# Variants of a minibinder against an SRPBCC domain-containing protein

Target, an SRPBCC domain-containing protein: MKEKFVIQVLLKTSAKVLESKISTPAGLGEWFCEDVNEREGHYFFKWDNHEEKAALLAHKPFQFIRFKWSEDEENNLDTFFEIATEKDALTSNITLVITDFSYPEDKDNSVMMWEQQIVKLRRLIGS

Starting minibinder: DRFLDRAERIFEEMLREEPDIPPEQKERLRELLEALRAASDDERADVRARLRSPAVSMIRMYGSSKAERLLRAVDEAR

This is the structural model for those sequences.
């Protein structure tokens, strides 16, 4: 059974800039993977010769975008992955909140993979 | 086991041809292949399916072509 995990990182950026990078195919293709195509609510995330398909579950601008990997759907797994933002009204810092699911034995690799992607995001937005 | 033989050959190629991938990233695959070799008939499909996640991670983090081949073999075997 896959278990939920959460990663939180602090970013110094505007909400508008961050939203453009987390909620569009073009923006996601700059840090999350190498290329993204969207068709009829399905996102195709590409790494080299590898492609992973996900359905868009929900998008609330400036709050979160949530997806379901088609592999998990096909295996009847109750999972999702989500990129969310929480704005600090006092500091104007934004906390990026990643929610994802993995088997316990795969969690360290999953966290490492997200951290590698977040390094790319920081470089992209100058944070 | 035809799948196991193929997977072990791909893993040996990975060790030889992709030395820049950190050894700890390959350790999960090694453990699963050992578990698959020891698995009973009832356990094989579940252990085999567990190879998918570390293979995907190696593709996404390192662009491993051997992990791409392993993932294809896993998907073809189910």
């Amino acid at each position: 059974m896959k278990e939920k995990f959460v990663i939180q990182v602090l970013l110094k950026t505007s909400a508008k800039v961050l939203e453009s990078k987390i909620s569009t195919p073009a923006g996601l293709g700059e840090w999350f993977c190498e290329d993204v195509n969207e068709r009829e609510g399905h996102y195709f995330f590409k790494w080299d010769n590898h492609e992973e398909k996900a359905a868009l579950l929900a998008h609330k601008p400036f709050q979160f975008i949530r997806f379901k990997w088609s592999e998990d759907e096909e295996n009847n797994l109750d999972t999702f992955f989500e990129i969310a933002t929480e704005k600090d009204a006092l500091t104007s810092n934004i906390t990026l909140v990643i929610t994802d699911f993995s088997y316990p034995e795969d969690k360290d690799n999953s966290v490492m993979m997200w951290e590698q992607q977040i390094v790319k995001l920081r470089r992209l937005i100058g944070s | 086991d035809r799948f196991l033989d193929r997977a072990e050959r791909i893993f040996e190629e990975m060790l030889r041809e992709e030395p820049d991938i950190p050894p700890e990233q390959k350790e999960r695959l090694r453990e699963l292949l050992e578990a698959l070799r020891a698995a009973s008939d009832d356990e094989r499909a579940d252990v085999r399916a567990r190879l998918r996640s570390p293979a995907v991670s190696m593709i996404r983090m390192y662009g491993s072509s051997k992990a791409e081949r392993l993932l294809r073999a896993v998907d073809e075997a189910r």

All structures and effects on binding described here were computed, and none was measured.

1. Given V56A, the model expected essentially unaltered binding. In the binder's third helix, valine and alanine alike only grazed target H50 and E52, so trimming the side chain probably cost little. The starting design remained the running best.

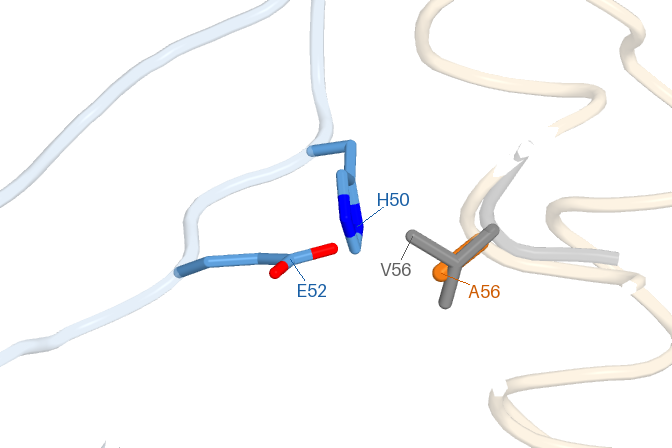
V56A beside target H50 and E52, with the old side chain gray, the new one orange and target residues blue. The close-ups each come from a single predicted structure, whose polar contacts are dashed; the discussion ignores those that don't recur across predictions.

2. The R52E variant was predicted to bind far less tightly than the running best. This helix 3 arginine had formed salt bridges with target E52 and E71. The variant could not be placed reliably, but a glutamate facing those acids would presumably turn attraction into repulsion.

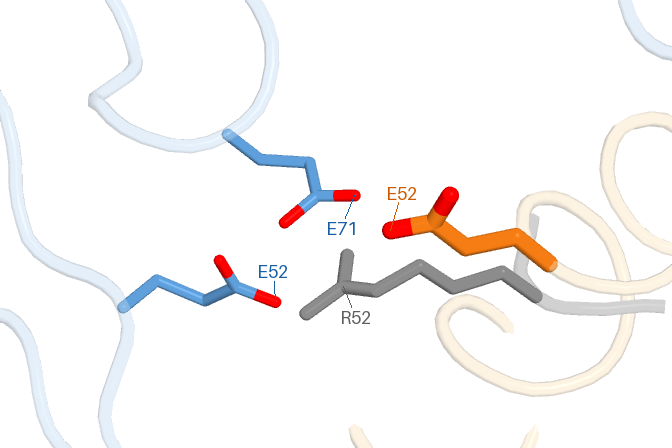
R52E overlaid on the earlier design's pose, with target E52 and E71.

3. Relative to the running best, L71E seemed to strongly disfavor complex formation in the model. The helix 4 leucine had rested against target H50, and the variant had no dependable binding geometry. Swapping a nonpolar contact for a charge near target D48 was a plausible cause.

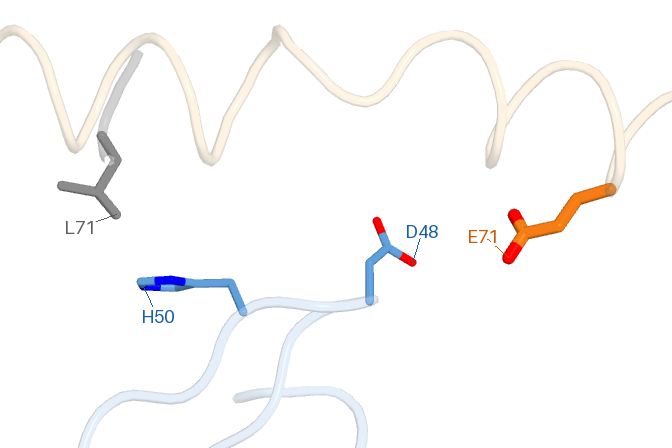
L71E overlaid on the earlier design's pose, with target D48 and H50.

4. With R60M in helix 3, expected binding stayed about the same. Methionine kept the arginine's contacts with target W47 and M113 and also reached Q117. This suggested that the arginine's hydrocarbon stem mattered more than its charge.

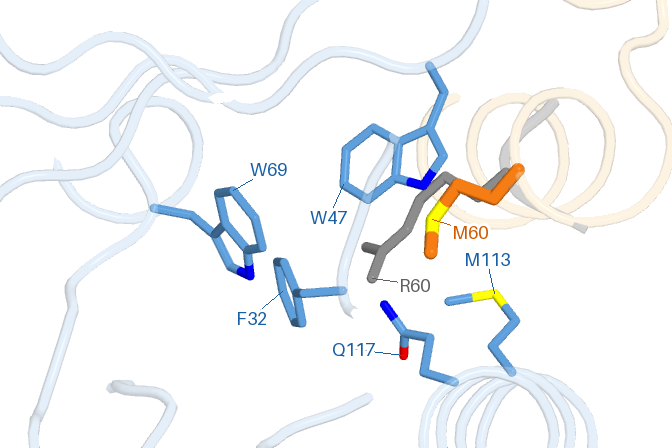
R60M among target F32, W47, W69, M113 and Q117.

5. The I59R variant bound far less tightly in the prediction. The helix 3 isoleucine had lain against target H50, and no trustworthy complex emerged with arginine. A long, charged side chain probably suited this spot poorly compared with a compact, nonpolar one.

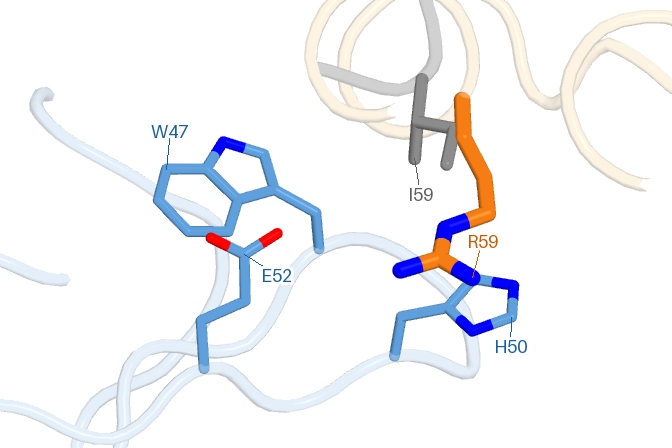
I59R with target W47, H50 and E52.

6. Relative to the running best, S57F was predicted to favor complex formation, and it was carried forward. The helix 3 serine had scarcely reached target M113, whereas phenylalanine packed against N109, M112 and M113. Flexible methionines accommodate aromatic rings well, so covering this patch of target helix likely explained the gain. Binder R78 also gained a salt bridge with target E74.

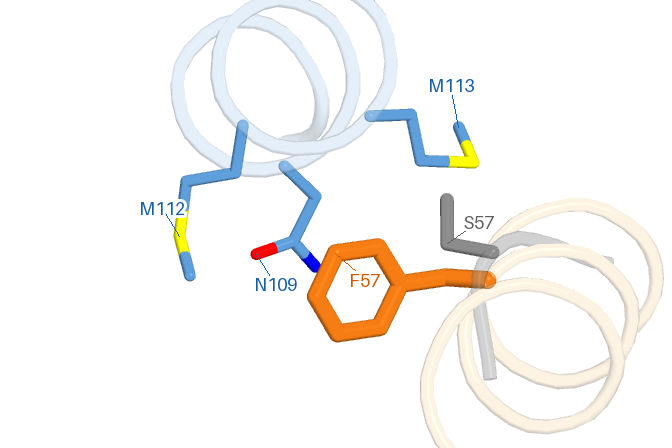
S57F with target N109, M112 and M113.

7. Given R28Y, the model expected improved binding, and the mutation joined S57F in the running best. In the S57F design, this helix 2 arginine had only brushed target E105 and D106. Tyrosine lay against both and hydrogen-bonded to D106, so its ring and hydroxyl may have offered a better fit in that setting.

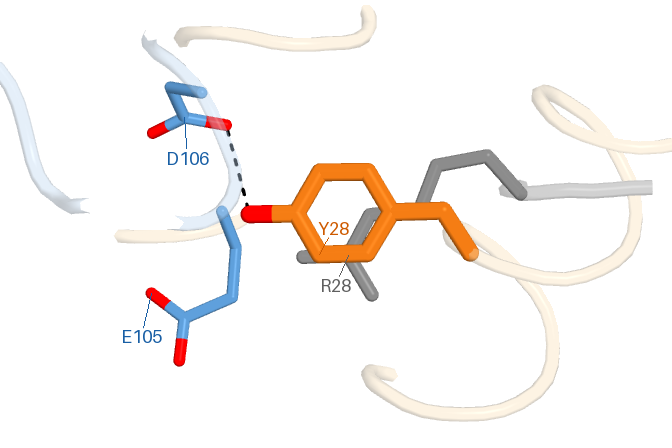
R28Y with target E105 and D106.

8. The L71V variant was predicted to bind about as tightly as the running best and was not kept. Valine preserved the leucine's contact with target H50, although several contacts shifted elsewhere. A smaller aliphatic side chain apparently sufficed where glutamate had not.

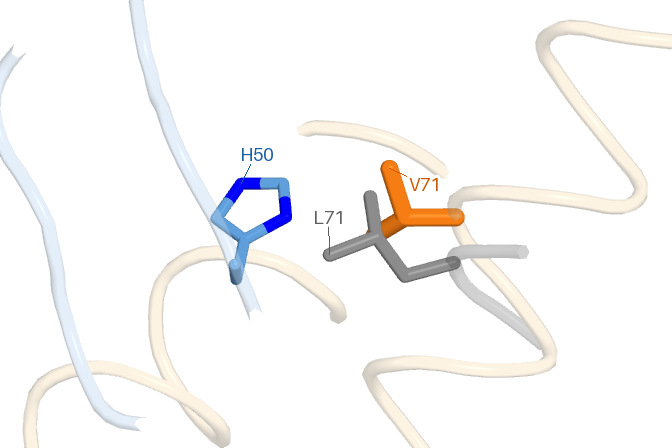
L71V with target H50.

9. P54H appeared to favor complex formation in the model and was carried forward. The site itself, in helix 3, explained little: proline had skimmed target D106, and histidine merely skimmed N109. Nearby, binder S53, V56 and I59 gained packing against target Y103, E52 and H50, respectively, while some other contacts lapsed. Removing proline's backbone constraint may have let the helix settle differently.

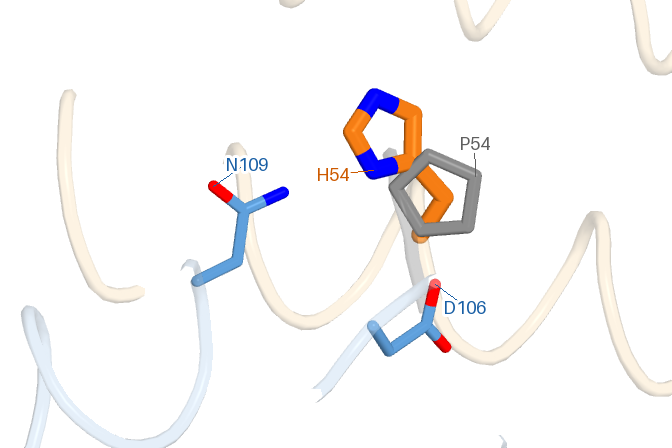
P54H with target D106 and N109.

10. Given R48M, the model expected much the same binding, and arginine stayed. Neither side chain at this helix 3 position made lasting contact with the target, which probably explained the indifference to losing a charge.

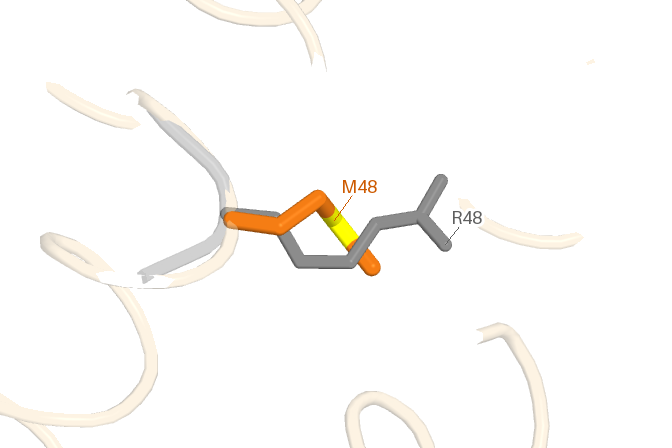
R48M, with no target residue close enough to be drawn.

11. The R60Q variant roughly matched the running best in predicted affinity and was set aside. Glutamine still leaned on target W47 and M113 but lacked the arginine's hydrogen bond to Q117. That bond therefore seemed dispensable.

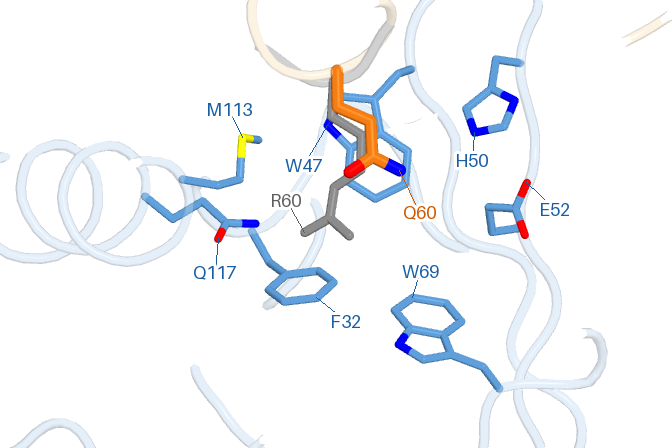
R60Q among target residues including W47, M113 and Q117.

12. Relative to the running best, the reversion Y28R left modelled complex formation about unchanged, so tyrosine stayed. Arginine now packed against target E105 and formed salt bridges with E105 and D106, replacing the tyrosine's hydrogen bond. The advantage of tyrosine in variant 7 thus seemed to depend on context: with P54H present, either residue served this acidic pair.

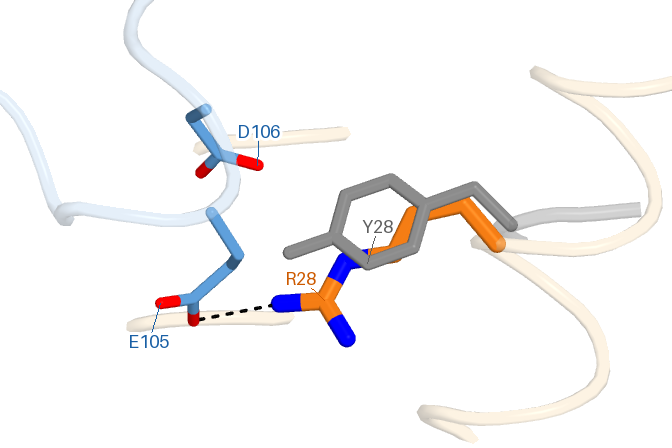
Y28R with target E105 and D106.

13. With R60K, expected binding was again about unaltered, and the running best stood. Lysine gave up the hydrogen bond to target Q117 but kept the contacts with W47 and M113. Its long aliphatic stem presumably did the same job as arginine's.

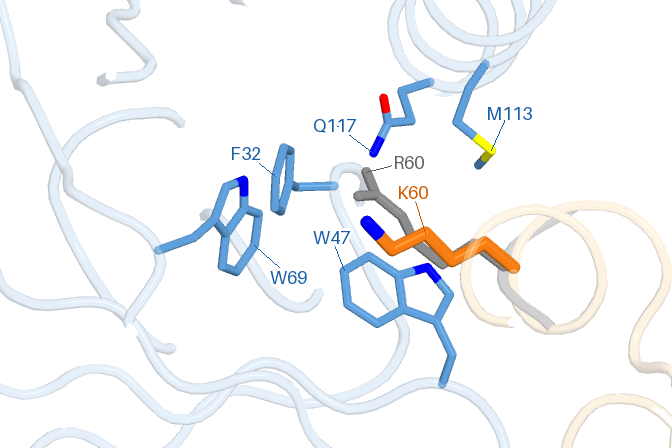
R60K among target F32, W47, W69, M113 and Q117.

14. The A49R variant was predicted to bind less tightly and was dropped. The helix 3 alanine had sat just within reach of target N75 and Y103. Arginine pressed against Y103, but binder R50 lost its own contact there, and binder Y28 lost its hold on target E105 and D106. The added bulk may have disrupted more than it contributed.

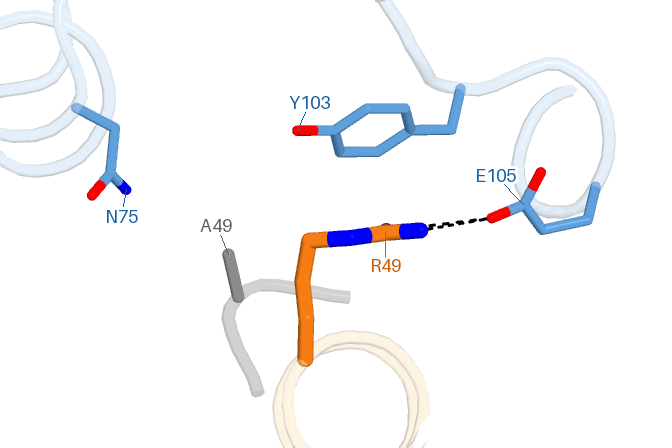
A49R with target N75, Y103 and E105.

15. Relative to the running best, L71Y disfavored complex formation in the prediction, so leucine stayed. Tyrosine still met target H50, but salt bridges from binder R52 to target E52 and from binder R78 to target E71 disappeared, as did the hydrogen bond from binder Y28. Although binder R60 picked up target E52, the larger ring may have nudged the binder out of position.

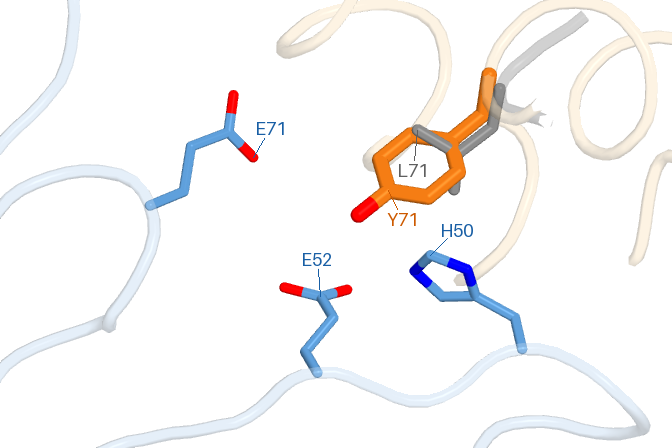
L71Y with target H50, E52 and E71.

16. Given R60M, now on the updated running best, the model again expected similar binding, and the mutation was not kept. Methionine retained the packing against target W47 and M113 without a hydrogen bond to Q117, supporting the interpretation of variant 4.

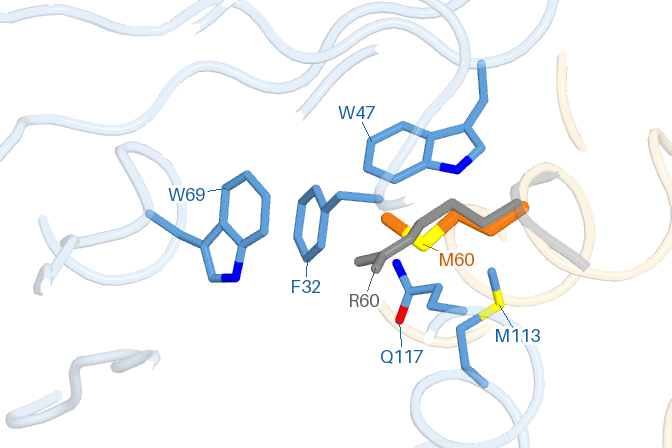
R60M with target F32, W47, W69, M113 and Q117.

17. The E68Y variant was computed to bind about as tightly as the running best and was not adopted. The helix 4 glutamate had sat near the like-charged target D48, whereas tyrosine rested against N49 and H50. Trading an apparent repulsion for packing might have helped, and the contacts did not explain why it made no difference.

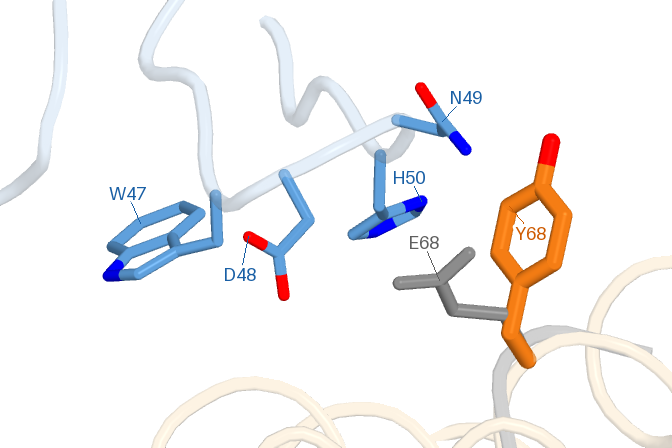
E68Y with target W47, D48, N49 and H50.

18. E68D seemed to leave predicted complex formation unaffected, and glutamate stayed. The shorter aspartate no longer sat close to target D48 and made only glancing contact with H50. Together with E68Y, this suggested that the original repulsion cost little.

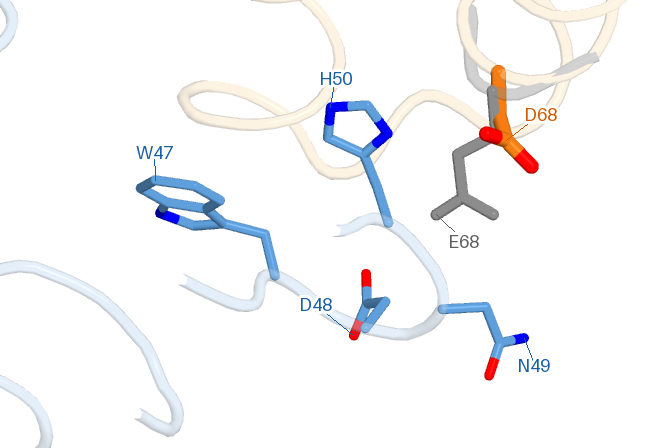
E68D with target W47, D48, N49 and H50.

19. Given A49W, the model expected greatly diminished binding, and alanine was retained. Where alanine had made little contact, tryptophan packed against target E71 and N75. However, binder S53 lost its contacts with target Y103 and D106, and binder V56 shifted from target E52 to H50. As with A49R, a large side chain here appeared to unseat its neighbors.

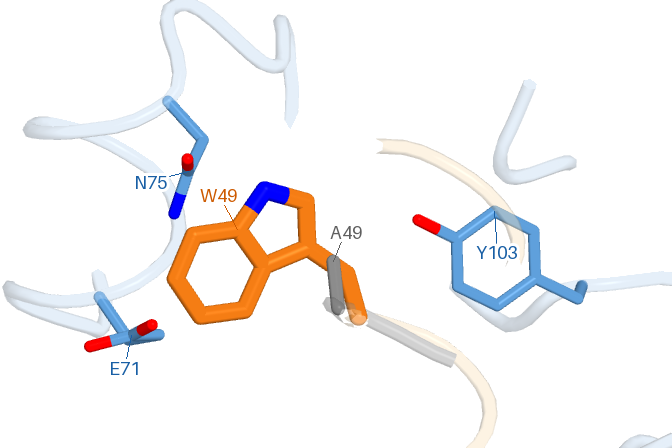
A49W with target E71, N75 and Y103.

The best design overall was R28Y+P54H+S57F, predicted to bind far better than the start and modelled with a confident interface.

Final sequence: DRFLDRAERIFEEMLREEPDIPPEQKEYLRELLEALRAASDDERADVRARLRSHAVFMIRMYGSSKAERLLRAVDEAR

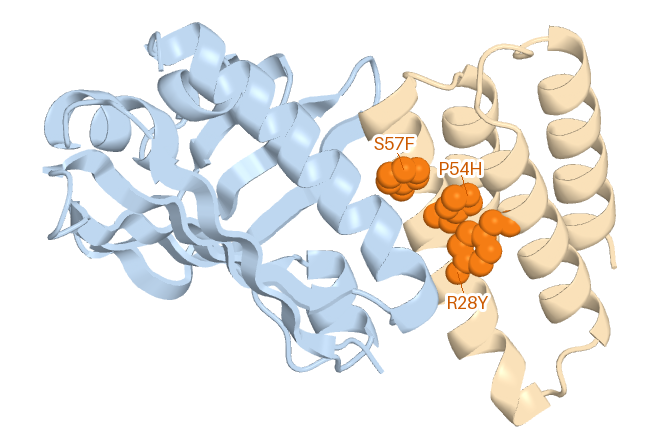
The final complex, with the target pale blue, the binder pale orange and side chains that differ from the start as orange spheres.

Against this target, the predictions favored a binder whose third helix combined nonpolar packing with positive charge facing the target's acids. Packing called for phenylalanine at binder position 57 against target N109, M112 and M113, and compact aliphatic residues against target H50: isoleucine at 59, and leucine or valine at 71. Binder position 60 accepted every long side chain tried, charged or neutral, each reaching target W47 and M113. Arginine was favored at binder position 52, opposite target E52 and E71. Binder R50 and R78 added salt bridges and M61 added packing, though none of these was varied.

Histidine was preferred to proline at binder position 54, perhaps indirectly, and with it either tyrosine or arginine at 28 suited target E105 and D106. Binder positions 48, 56 and 68 tolerated the mutations tried. The predictions disfavored glutamate at binder positions 52 and 71, arginine at 59, and added bulk at 49 or 71, where larger side chains touched the target but established contacts were lost elsewhere.